Fitting a nanobody to a bacterial alpha-beta barrel

A methionine sits on one strand of a bacterial stress responsive alpha-beta barrel domain-containing protein, offering a flexible, oily side chain to anything that docks there. That protein was the target for a nanobody that was changed one mutation at a time. Nothing was tested at the bench: the structures and every effect on binding were computed by a model.

The target sequence: MIKHIVWWTLKEEAEGATAAENAEKMIRMLRELDGRIPSLMAIEASSAIAATTTEQVDVILQTVHASAEDLQAYAEHPEHVKCVGFIKAVVSGRKAIDYEV

The starting nanobody: EVQLVESGGGLVQAGGSLRLSCAASGRTSSLKWVGWFRQAPGKERTFVARIELSDGTTYYADSVKGRFTISRDNAKNTVYLQMNSLKPEDTAIYYCAALDAKLPLSEGFYWGQGTQVTVSS

Predicted structure:
């Protein structure tokens, strides 16, 4: 299995809202993918970033997929694509790692 | 712990049918979904079908839609995969998998041992 981890920094203001408001909207959109994408085995998102964190992070996402092929199918799925436009509009940075579990 | 045991694999001619079974045992009451994945020779394991245990909603990979049907029998704690119109491309080891929603993400997945399906032309 592949665990896909993404974290973002958000713009202070975007789409008529603050970073905090946009983080809440992102998390709601991401959580709604659960049960809608076949190759998405599990999903978790949070903006409750602990003070012990050494990176600048506003939102973190974790997903699980059976393989890299299934991760690609998730990335290309219409429900995921619906989220991308808003996410790109509100984020200032993105990092990702994929590791085997 | 949850244990998953697949059965029903075998050799079948193209155009034929097989029915796979996945018997679940142990702590099964918190399972979110049960599903099927397959690994063809030299390829990665990929999604085939799953069923959400809360409402019975089913999902299928595009390559099997209209040919495969996932179902469950709650009384037997068993999930089935009916495979019709089988093609040589369906040749793979078929794995049953389940997600326990009450466990941490990487610890809540269970896998069976796999059952071989071979489709001859």
């Amino acid at each position: 299995m592949i665990k896909h981890i993404v974290w973002w920094t958000l713009k202070e203001e975007a789409e008529g809202a603050t970073a905090a408001e946009n983080a809440e909207k992102m998390i709601r959109m991401l959580r709604e993918l659960d049960g809608r994408i076949p190759s998405l085995m599990a999903i978790e998102a949070s903006s409750a970033i602990a003070a012990t964190t050494t990176e600048q992070v506003d939102v973190i996402l974790q997903t699980v997929h059976a393989s890299a092929e299934d991760l690609q199918a998730y990335a290309e799925h219409p429900e995921h694509v619906k989220c991308v436009g808003f996410i790109k509009a509100v984020v200032s940075g993105r990092k990702a790692i994929d590791y085997e579990v | 712990e949850v244990q998953l045991v697949e059965s029903g694999g075998g050799l079948v001619q193209a155009g034929g049918s097989l029915r796979l079974s996945c018997a679940a045992s142990g702590r099964t009451s918190s399972l979110k979904w049960v599903g099927w994945f397959r690994q063809a020779p030299g390829k990665e394991r990929t999604f085939v079908a799953r069923i959400e245990l809360s409402d019975g909603t089913t999902y299928y990979a595009d390559s099997v839609k209209g040919r495969f049907t996932i179902s469950r029998d709650n009384a037997k704690n068993t999930v089935y995969l009916q495979m019709n119109s089988l093609k040589p491309e369906d040749t793979a080891i078929y794995y049953c998998a389940a997600l326990d929603a009450k466990l941490p993400l990487s610890e809540g997945f269970y896998w069976g041992q796999g059952t071989q399906v071979t489709v001859s032309s």

Numbering runs sequentially along each chain and follows no antibody scheme. The methionine is the target's Met41, and at the start the nanobody surrounded it with Trp33 from its first binding loop (CDR1), Phe109 from its third (CDR3), and Phe37 and Trp111 from its framework. Each step was compared with the baseline, meaning the best design up to that point.

The first step changed phenylalanine 109 to glycine, and this variant, set against the baseline, was a weaker predicted binder. The ring had rested against the target's Met1, Met41 and Val64, and without it the model could not place the nanobody reliably. Glycine has no side chain, so it probably left that hydrophobic patch uncovered.

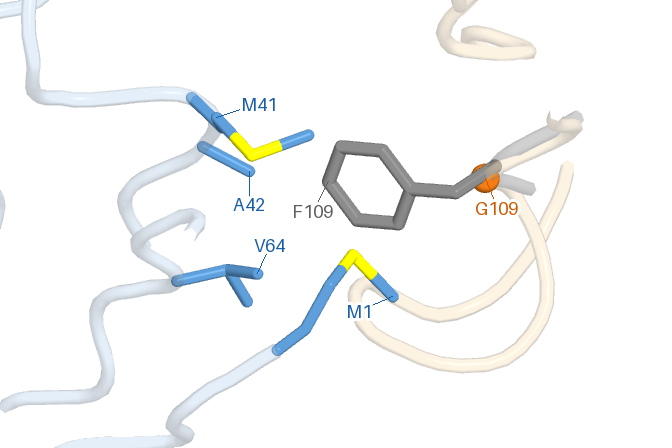
Phenylalanine 109 to glycine, with the old side chain in gray, the new residue in orange and the target's Met1, Met41, Ala42 and Val64 in blue. Throughout, dashed lines are the polar contacts of just the one model drawn; some don't hold up in repeat predictions, and the text doesn't count them.

Carrying phenylalanine 109 to arginine, the nanobody was predicted to underperform the baseline by a wide margin. Again no trustworthy complex emerged. Arginine ends in a charged group that is costly to pull out of water, a likely mismatch for methionine and valine neighbours. Phe109 stayed.

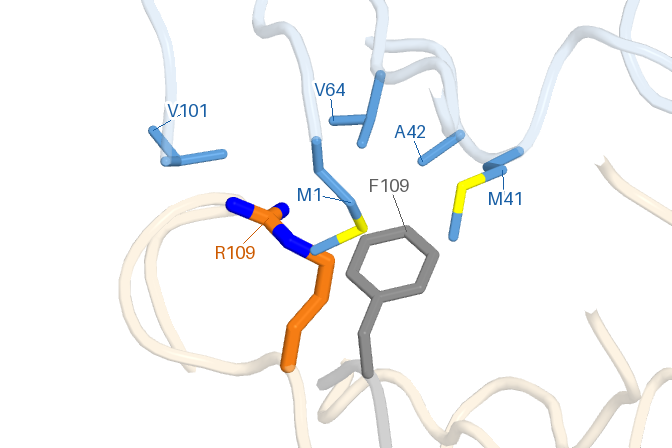
Phenylalanine 109 to arginine, near the target's Met1, Met41, Val64 and Val101.

After threonine 57 to serine, in CDR2, modelled binding moved neither up nor down. Neither residue made lasting contact with the target, so the lost methyl group apparently had little to do there. The mutation was not kept.

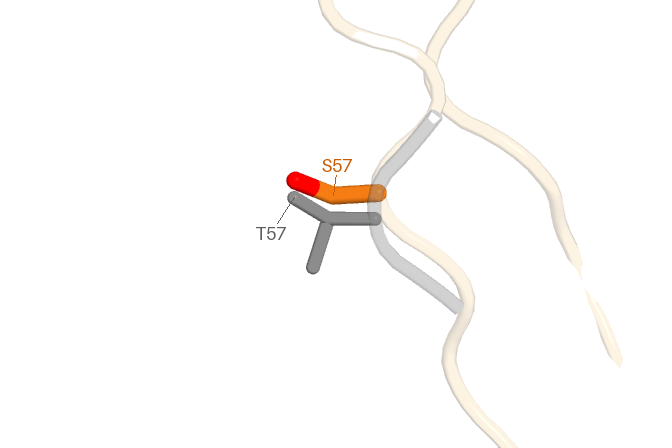
Threonine 57 to serine, with no target residue close enough to draw.

With leucine 99 to lysine introduced in CDR3, predicted affinity rose. Both side chains only grazed the target's Met41 and Ala42, although the nanobody's Leu105 gained contact with the target's Ile43. The loop may have settled differently, but the contacts at position 99 do not explain the gain. Lys99 joined the baseline.

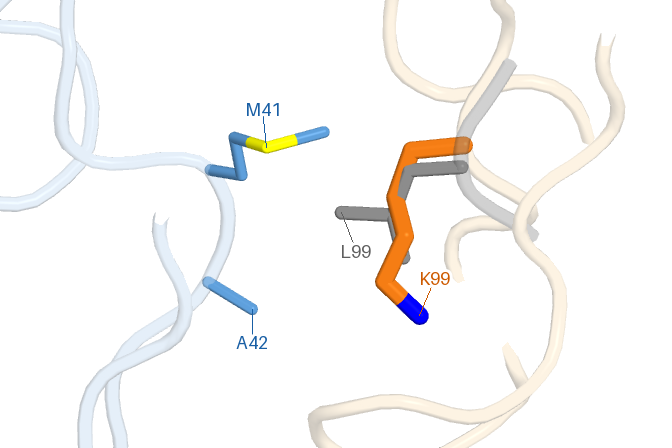
Leucine 99 to lysine, beside the target's Met41 and Ala42.

Changing tryptophan 33 to valine was expected to disfavor the interaction. Tryptophan had leaned on the target's Met41, whereas valine found no steady partner, presumably because it is too short. New contacts from the nanobody's Leu105 to the target's Val64, and from its Phe109 to the target's Ala42, did not compensate, and Trp33 remained.

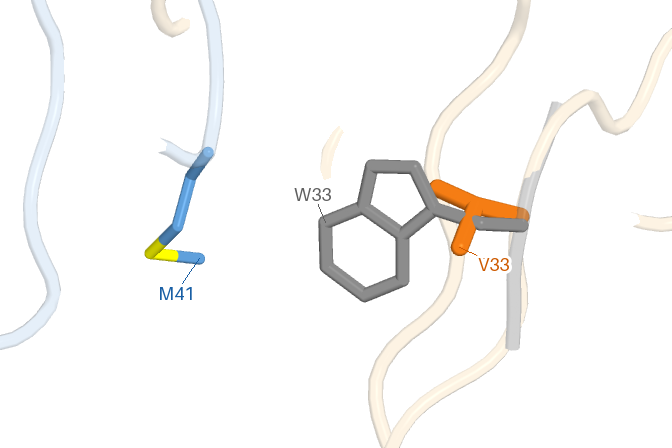
Tryptophan 33 to valine, beside the target's Met41.

With phenylalanine 109 to tryptophan, computed binding weakened sharply. Where phenylalanine had met the target's Met1, Met41 and Val64, there was now no dependable docking arrangement to inspect. Tryptophan is also hydrophobic, so its larger double ring was the likely problem. The baseline was unchanged.

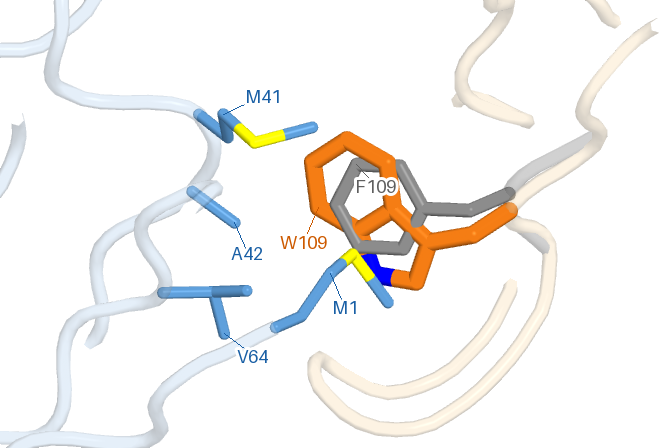
Phenylalanine 109 to tryptophan, with the target's Met1, Met41, Ala42 and Val64.

The leucine 105 to methionine variant was, by prediction, about as good a binder as the baseline. This CDR3 leucine lay across the target's strands, touching Lys3, Ile43, Glu44 and Gln62. Methionine kept those neighbours and added Ala42 and Thr63. One nonpolar side chain seemed to stand in for another, with no reward for touching more residues, and leucine was retained.

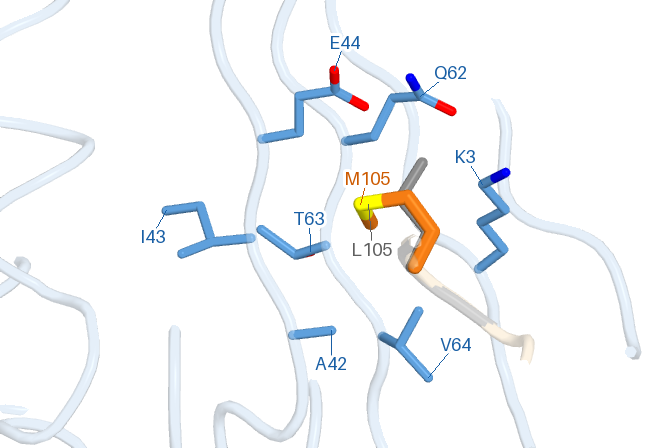
Leucine 105 to methionine, among the target's Lys3, Ala42, Ile43, Glu44, Gln62 and Thr63.

The nanobody carrying tryptophan 33 to isoleucine fell short of the baseline in modelled binding and was set aside. Its position on the target was uncertain, so no new contacts could be read. Taken with valine, the result suggested that being hydrophobic was not enough here, and that reaching the target's Met41 took something like tryptophan's broad ring.

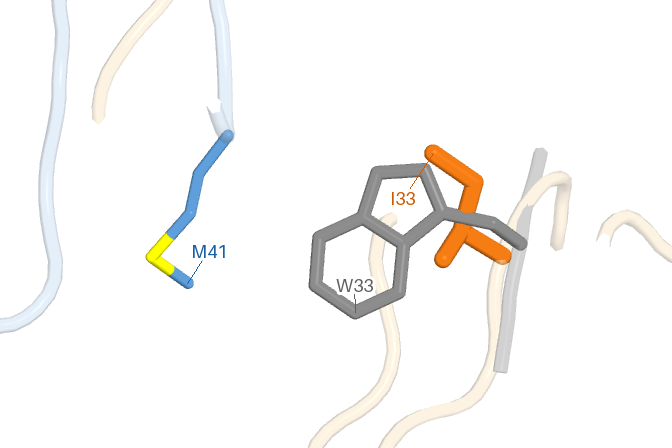
Tryptophan 33 to isoleucine, beside the target's Met41.

Per the model, serine 106 to aspartate, in CDR3, moved binding upward. Serine had rested on the target's Val101. Aspartate preserved that contact and formed a salt bridge, a pairing of opposite charges, with the target's Lys3. That pairing was the likeliest source of the gain, and Asp106 was carried forward alongside Lys99.

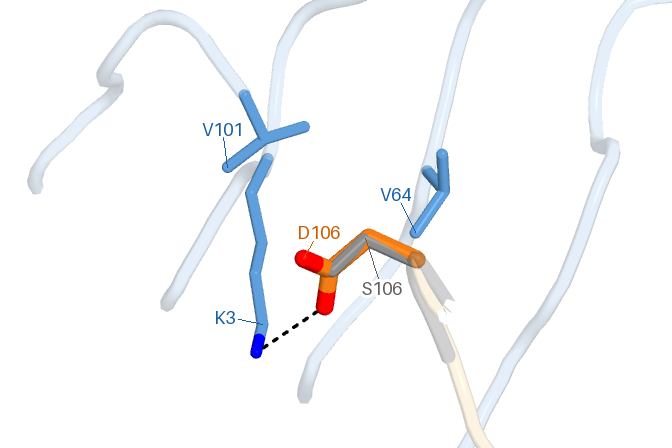
Serine 106 to aspartate, with the target's Lys3, Val64 and Val101.

When leucine 105 to lysine was introduced, predicted affinity fell steeply. Of leucine's partners on the target, lysine held on to Glu44 alone, and the nanobody's Asp106 lost touch with the target's Val101. A nearby glutamate might seem to invite a positive charge, but no salt bridge appeared. Lost nonpolar packing, perhaps with repulsion from the target's Lys3, could explain the drop. Leucine stayed.

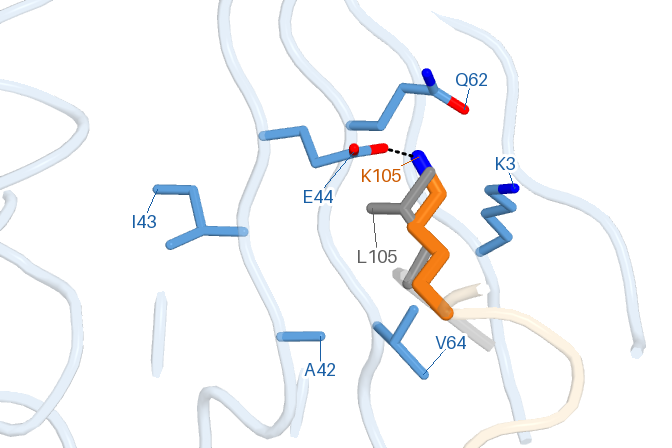
Leucine 105 to lysine, near the target's Lys3, Ile43, Glu44 and Gln62.

Under leucine 105 to isoleucine, the interaction was expected to be essentially unaffected. Isoleucine gave up the target's Lys3, kept Ile43, Glu44 and Gln62, and picked up Ala42, Thr63 and Val64. Elsewhere the nanobody's Trp33 gained a hydrogen bond to the backbone of the target's Met41, while its Asp106 slipped off the target's Val101. These shifts appeared to balance out, and the baseline stood.

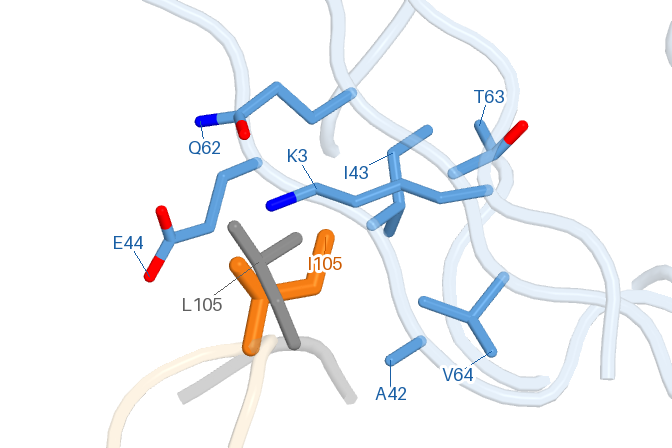
Leucine 105 to isoleucine, among the target's Ala42, Ile43, Glu44, Gln62, Thr63 and Val64.

With aspartate 106 to threonine, modelled binding weakened. Threonine sat against the target's Val64 and Val101 but could not form the salt bridge to its Lys3, which also lost contact with the nanobody's Leu105. Aspartate had now beaten both serine and threonine, pointing to its charge as the useful feature, and it was kept.

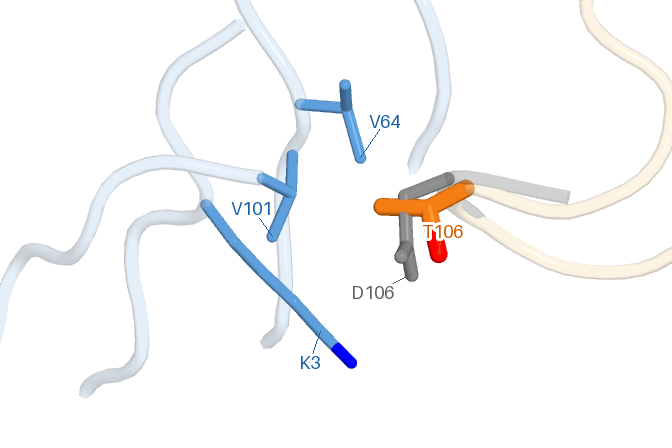
Aspartate 106 to threonine, with the target's Lys3, Val64 and Val101.

Phenylalanine 109 to tryptophan came up again, now with Asp106 in place, and gave a weaker predicted binder than the baseline. This time the contacts could be read: tryptophan touched the target's Met1 and Met41 but missed Val64. The nanobody's Phe47 and Leu105 gained contacts, while its Arg50, Tyr59 and Trp111 lost theirs with the target's Leu40, Pro38 and Met41, respectively. Such scattered changes suggested that the bulkier ring nudged the whole interface. The mutation was dropped.

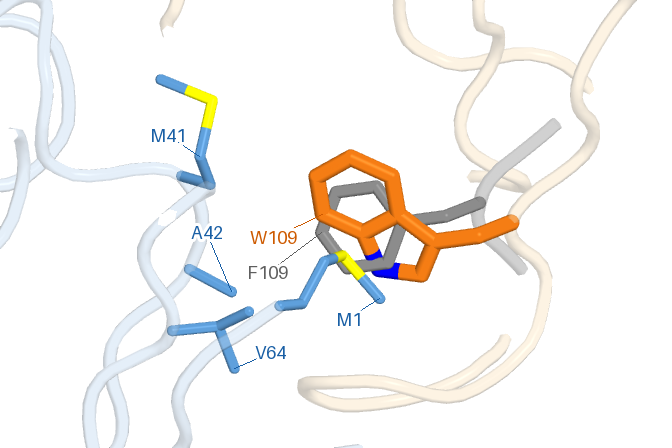
Phenylalanine 109 to tryptophan, beside the target's Met1, Met41, Ala42 and Val64.

Carrying leucine 105 to threonine, the nanobody underperformed the baseline in computed binding. Threonine touched the target's Ala42, Ile43 and Glu44 and hydrogen bonded to Glu44, but no longer reached Lys3 or Gln62. The nanobody's Asp106 shifted its packing from the target's Val101 to Lys3. The new bond apparently did not repay the loss of nonpolar bulk, so leucine remained.

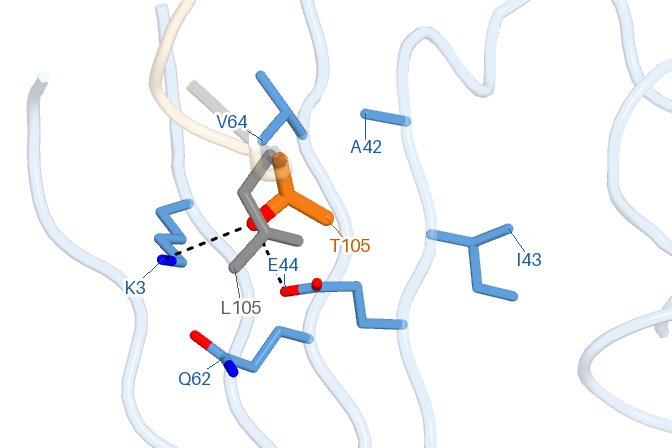
Leucine 105 to threonine, near the target's Lys3, Ala42, Ile43, Glu44 and Gln62.

After phenylalanine 109 to aspartate, predicted binding moved far downward, and the mutation was discarded. The model found no convincing way to seat the nanobody. Since arginine had also fared badly, the target's patch of Met1, Met41 and Val64 seemed to reject charge of either sign.

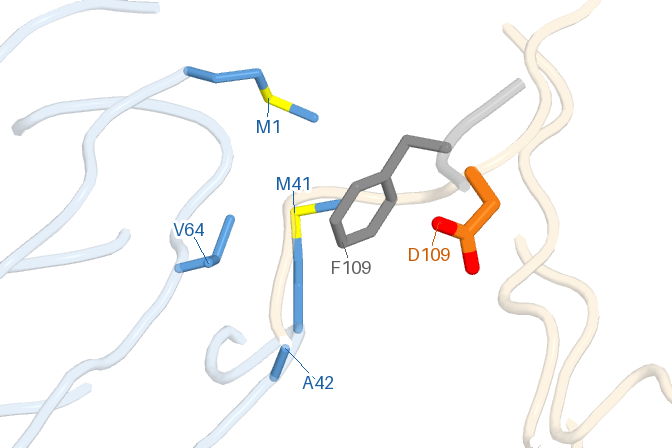
Phenylalanine 109 to aspartate, with the target's Met1, Met41, Ala42 and Val64.

With leucine 105 to serine introduced, computed affinity fell. Serine hydrogen bonded to the target's Glu44 through both backbone and side chain, but let go of Lys3, Ile43 and Gln62, and the nanobody's Asp106 shifted as it had with threonine at 105. Hydrogen bonds at an interface often just replace bonds to water, which may be why they could not substitute for leucine's packing. Serine was not adopted.

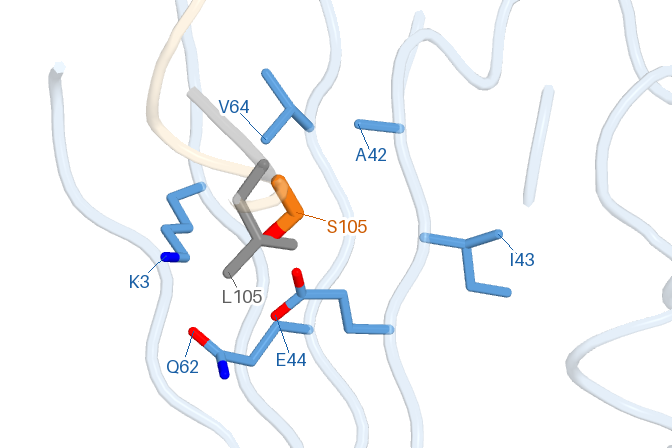
Leucine 105 to serine, near the target's Lys3, Ile43, Glu44 and Gln62.

Leucine 105 to phenylalanine was predicted to leave the interaction about where it was. The ring kept leucine's partners and added the target's Ala42 and Val64. Meanwhile the nanobody's Arg50 lost its hydrogen bond to the target's Pro38 backbone, and its Asp106 traded packing on the target's Val101 for Lys3. The position seemed to accept sizeable nonpolar side chains of varied shape, and leucine kept its place.

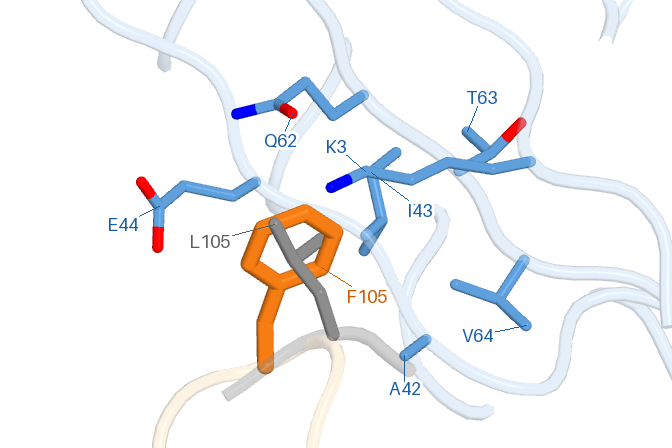
Leucine 105 to phenylalanine, among the target's Lys3, Ala42, Ile43, Glu44, Gln62 and Val64.

With arginine 50 to lysine, in CDR2, modelled binding held steady. Arginine had hydrogen bonded to the backbone of the target's Pro38 and Leu40, while lysine merely brushed those residues and Ile37. The bonds may have contributed less than their appearance suggested, though the contacts do not say why. Arg50 stayed in the baseline.

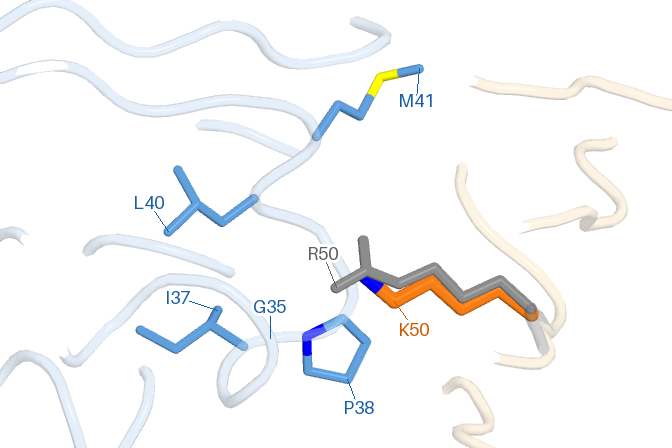
Arginine 50 to lysine, beside the target's Ile37, Pro38 and Leu40.

The phenylalanine 109 to leucine variant, set against the baseline, was a far stronger predicted binder and was kept. Leucine met the same target residues as the ring had: Met1, Met41 and Val64. The differences lay nearby, where the nanobody's Lys99 now pressed against the target's Ala42, and its Leu105 left the target's Lys3 while gaining Ala42 and Val64. A plausible reading is that the smaller side chain still covered the hydrophobic patch while letting CDR3 settle more snugly.

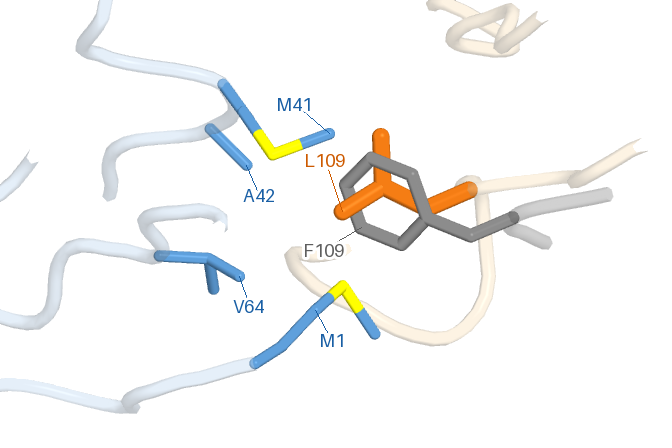
Phenylalanine 109 to leucine, with the target's Met1, Met41, Ala42 and Val64.

The best design overall therefore combined leucine 99 to lysine, serine 106 to aspartate and phenylalanine 109 to leucine. It was predicted to bind far better than the starting nanobody, and its interface was modelled with confidence.

The final sequence: EVQLVESGGGLVQAGGSLRLSCAASGRTSSLKWVGWFRQAPGKERTFVARIELSDGTTYYADSVKGRFTISRDNAKNTVYLQMNSLKPEDTAIYYCAAKDAKLPLDEGLYWGQGTQVTVSS

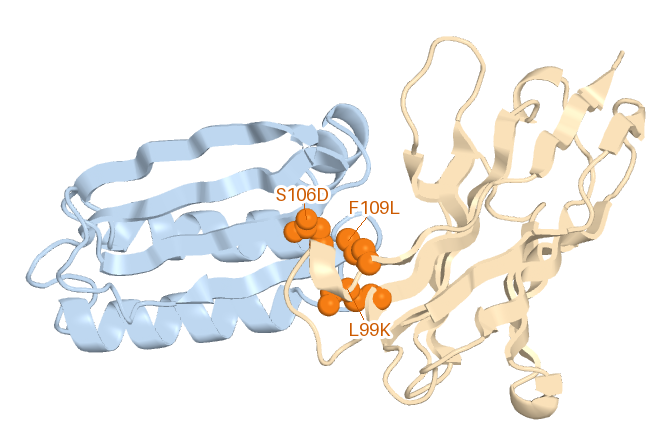
The whole final complex, with the target in pale blue, the nanobody in pale orange and the side chains that differ from the start as orange spheres.

The predictions favored, above all, a well-fitted nonpolar cover for the target's Met1, Met41 and Val64. At nanobody position 109, leucine served best and phenylalanine came next, while glycine, bulky tryptophan and charges of either sign were the choices to avoid. Position 33 favored tryptophan against the target's Met41 over shorter branched side chains. The nanobody's Phe37 and Trp111 completed that cover, although neither was varied.

Along the neighbouring stretch of the target's strands, the predictions favored a sizeable hydrophobic residue at nanobody position 105. Leucine, methionine, isoleucine and phenylalanine did about equally well, whereas serine, threonine and especially lysine lost ground. Position 106 did best with aspartate, placed to pair with the target's Lys3, and position 99 preferred lysine to leucine for reasons that remained unclear. Positions 50 and 57 tolerated conservative swaps. In the model, this target rewarded hydrophobic side chains of suitable size with a matching charge beside them, and penalized trading that packing for hydrogen bonds.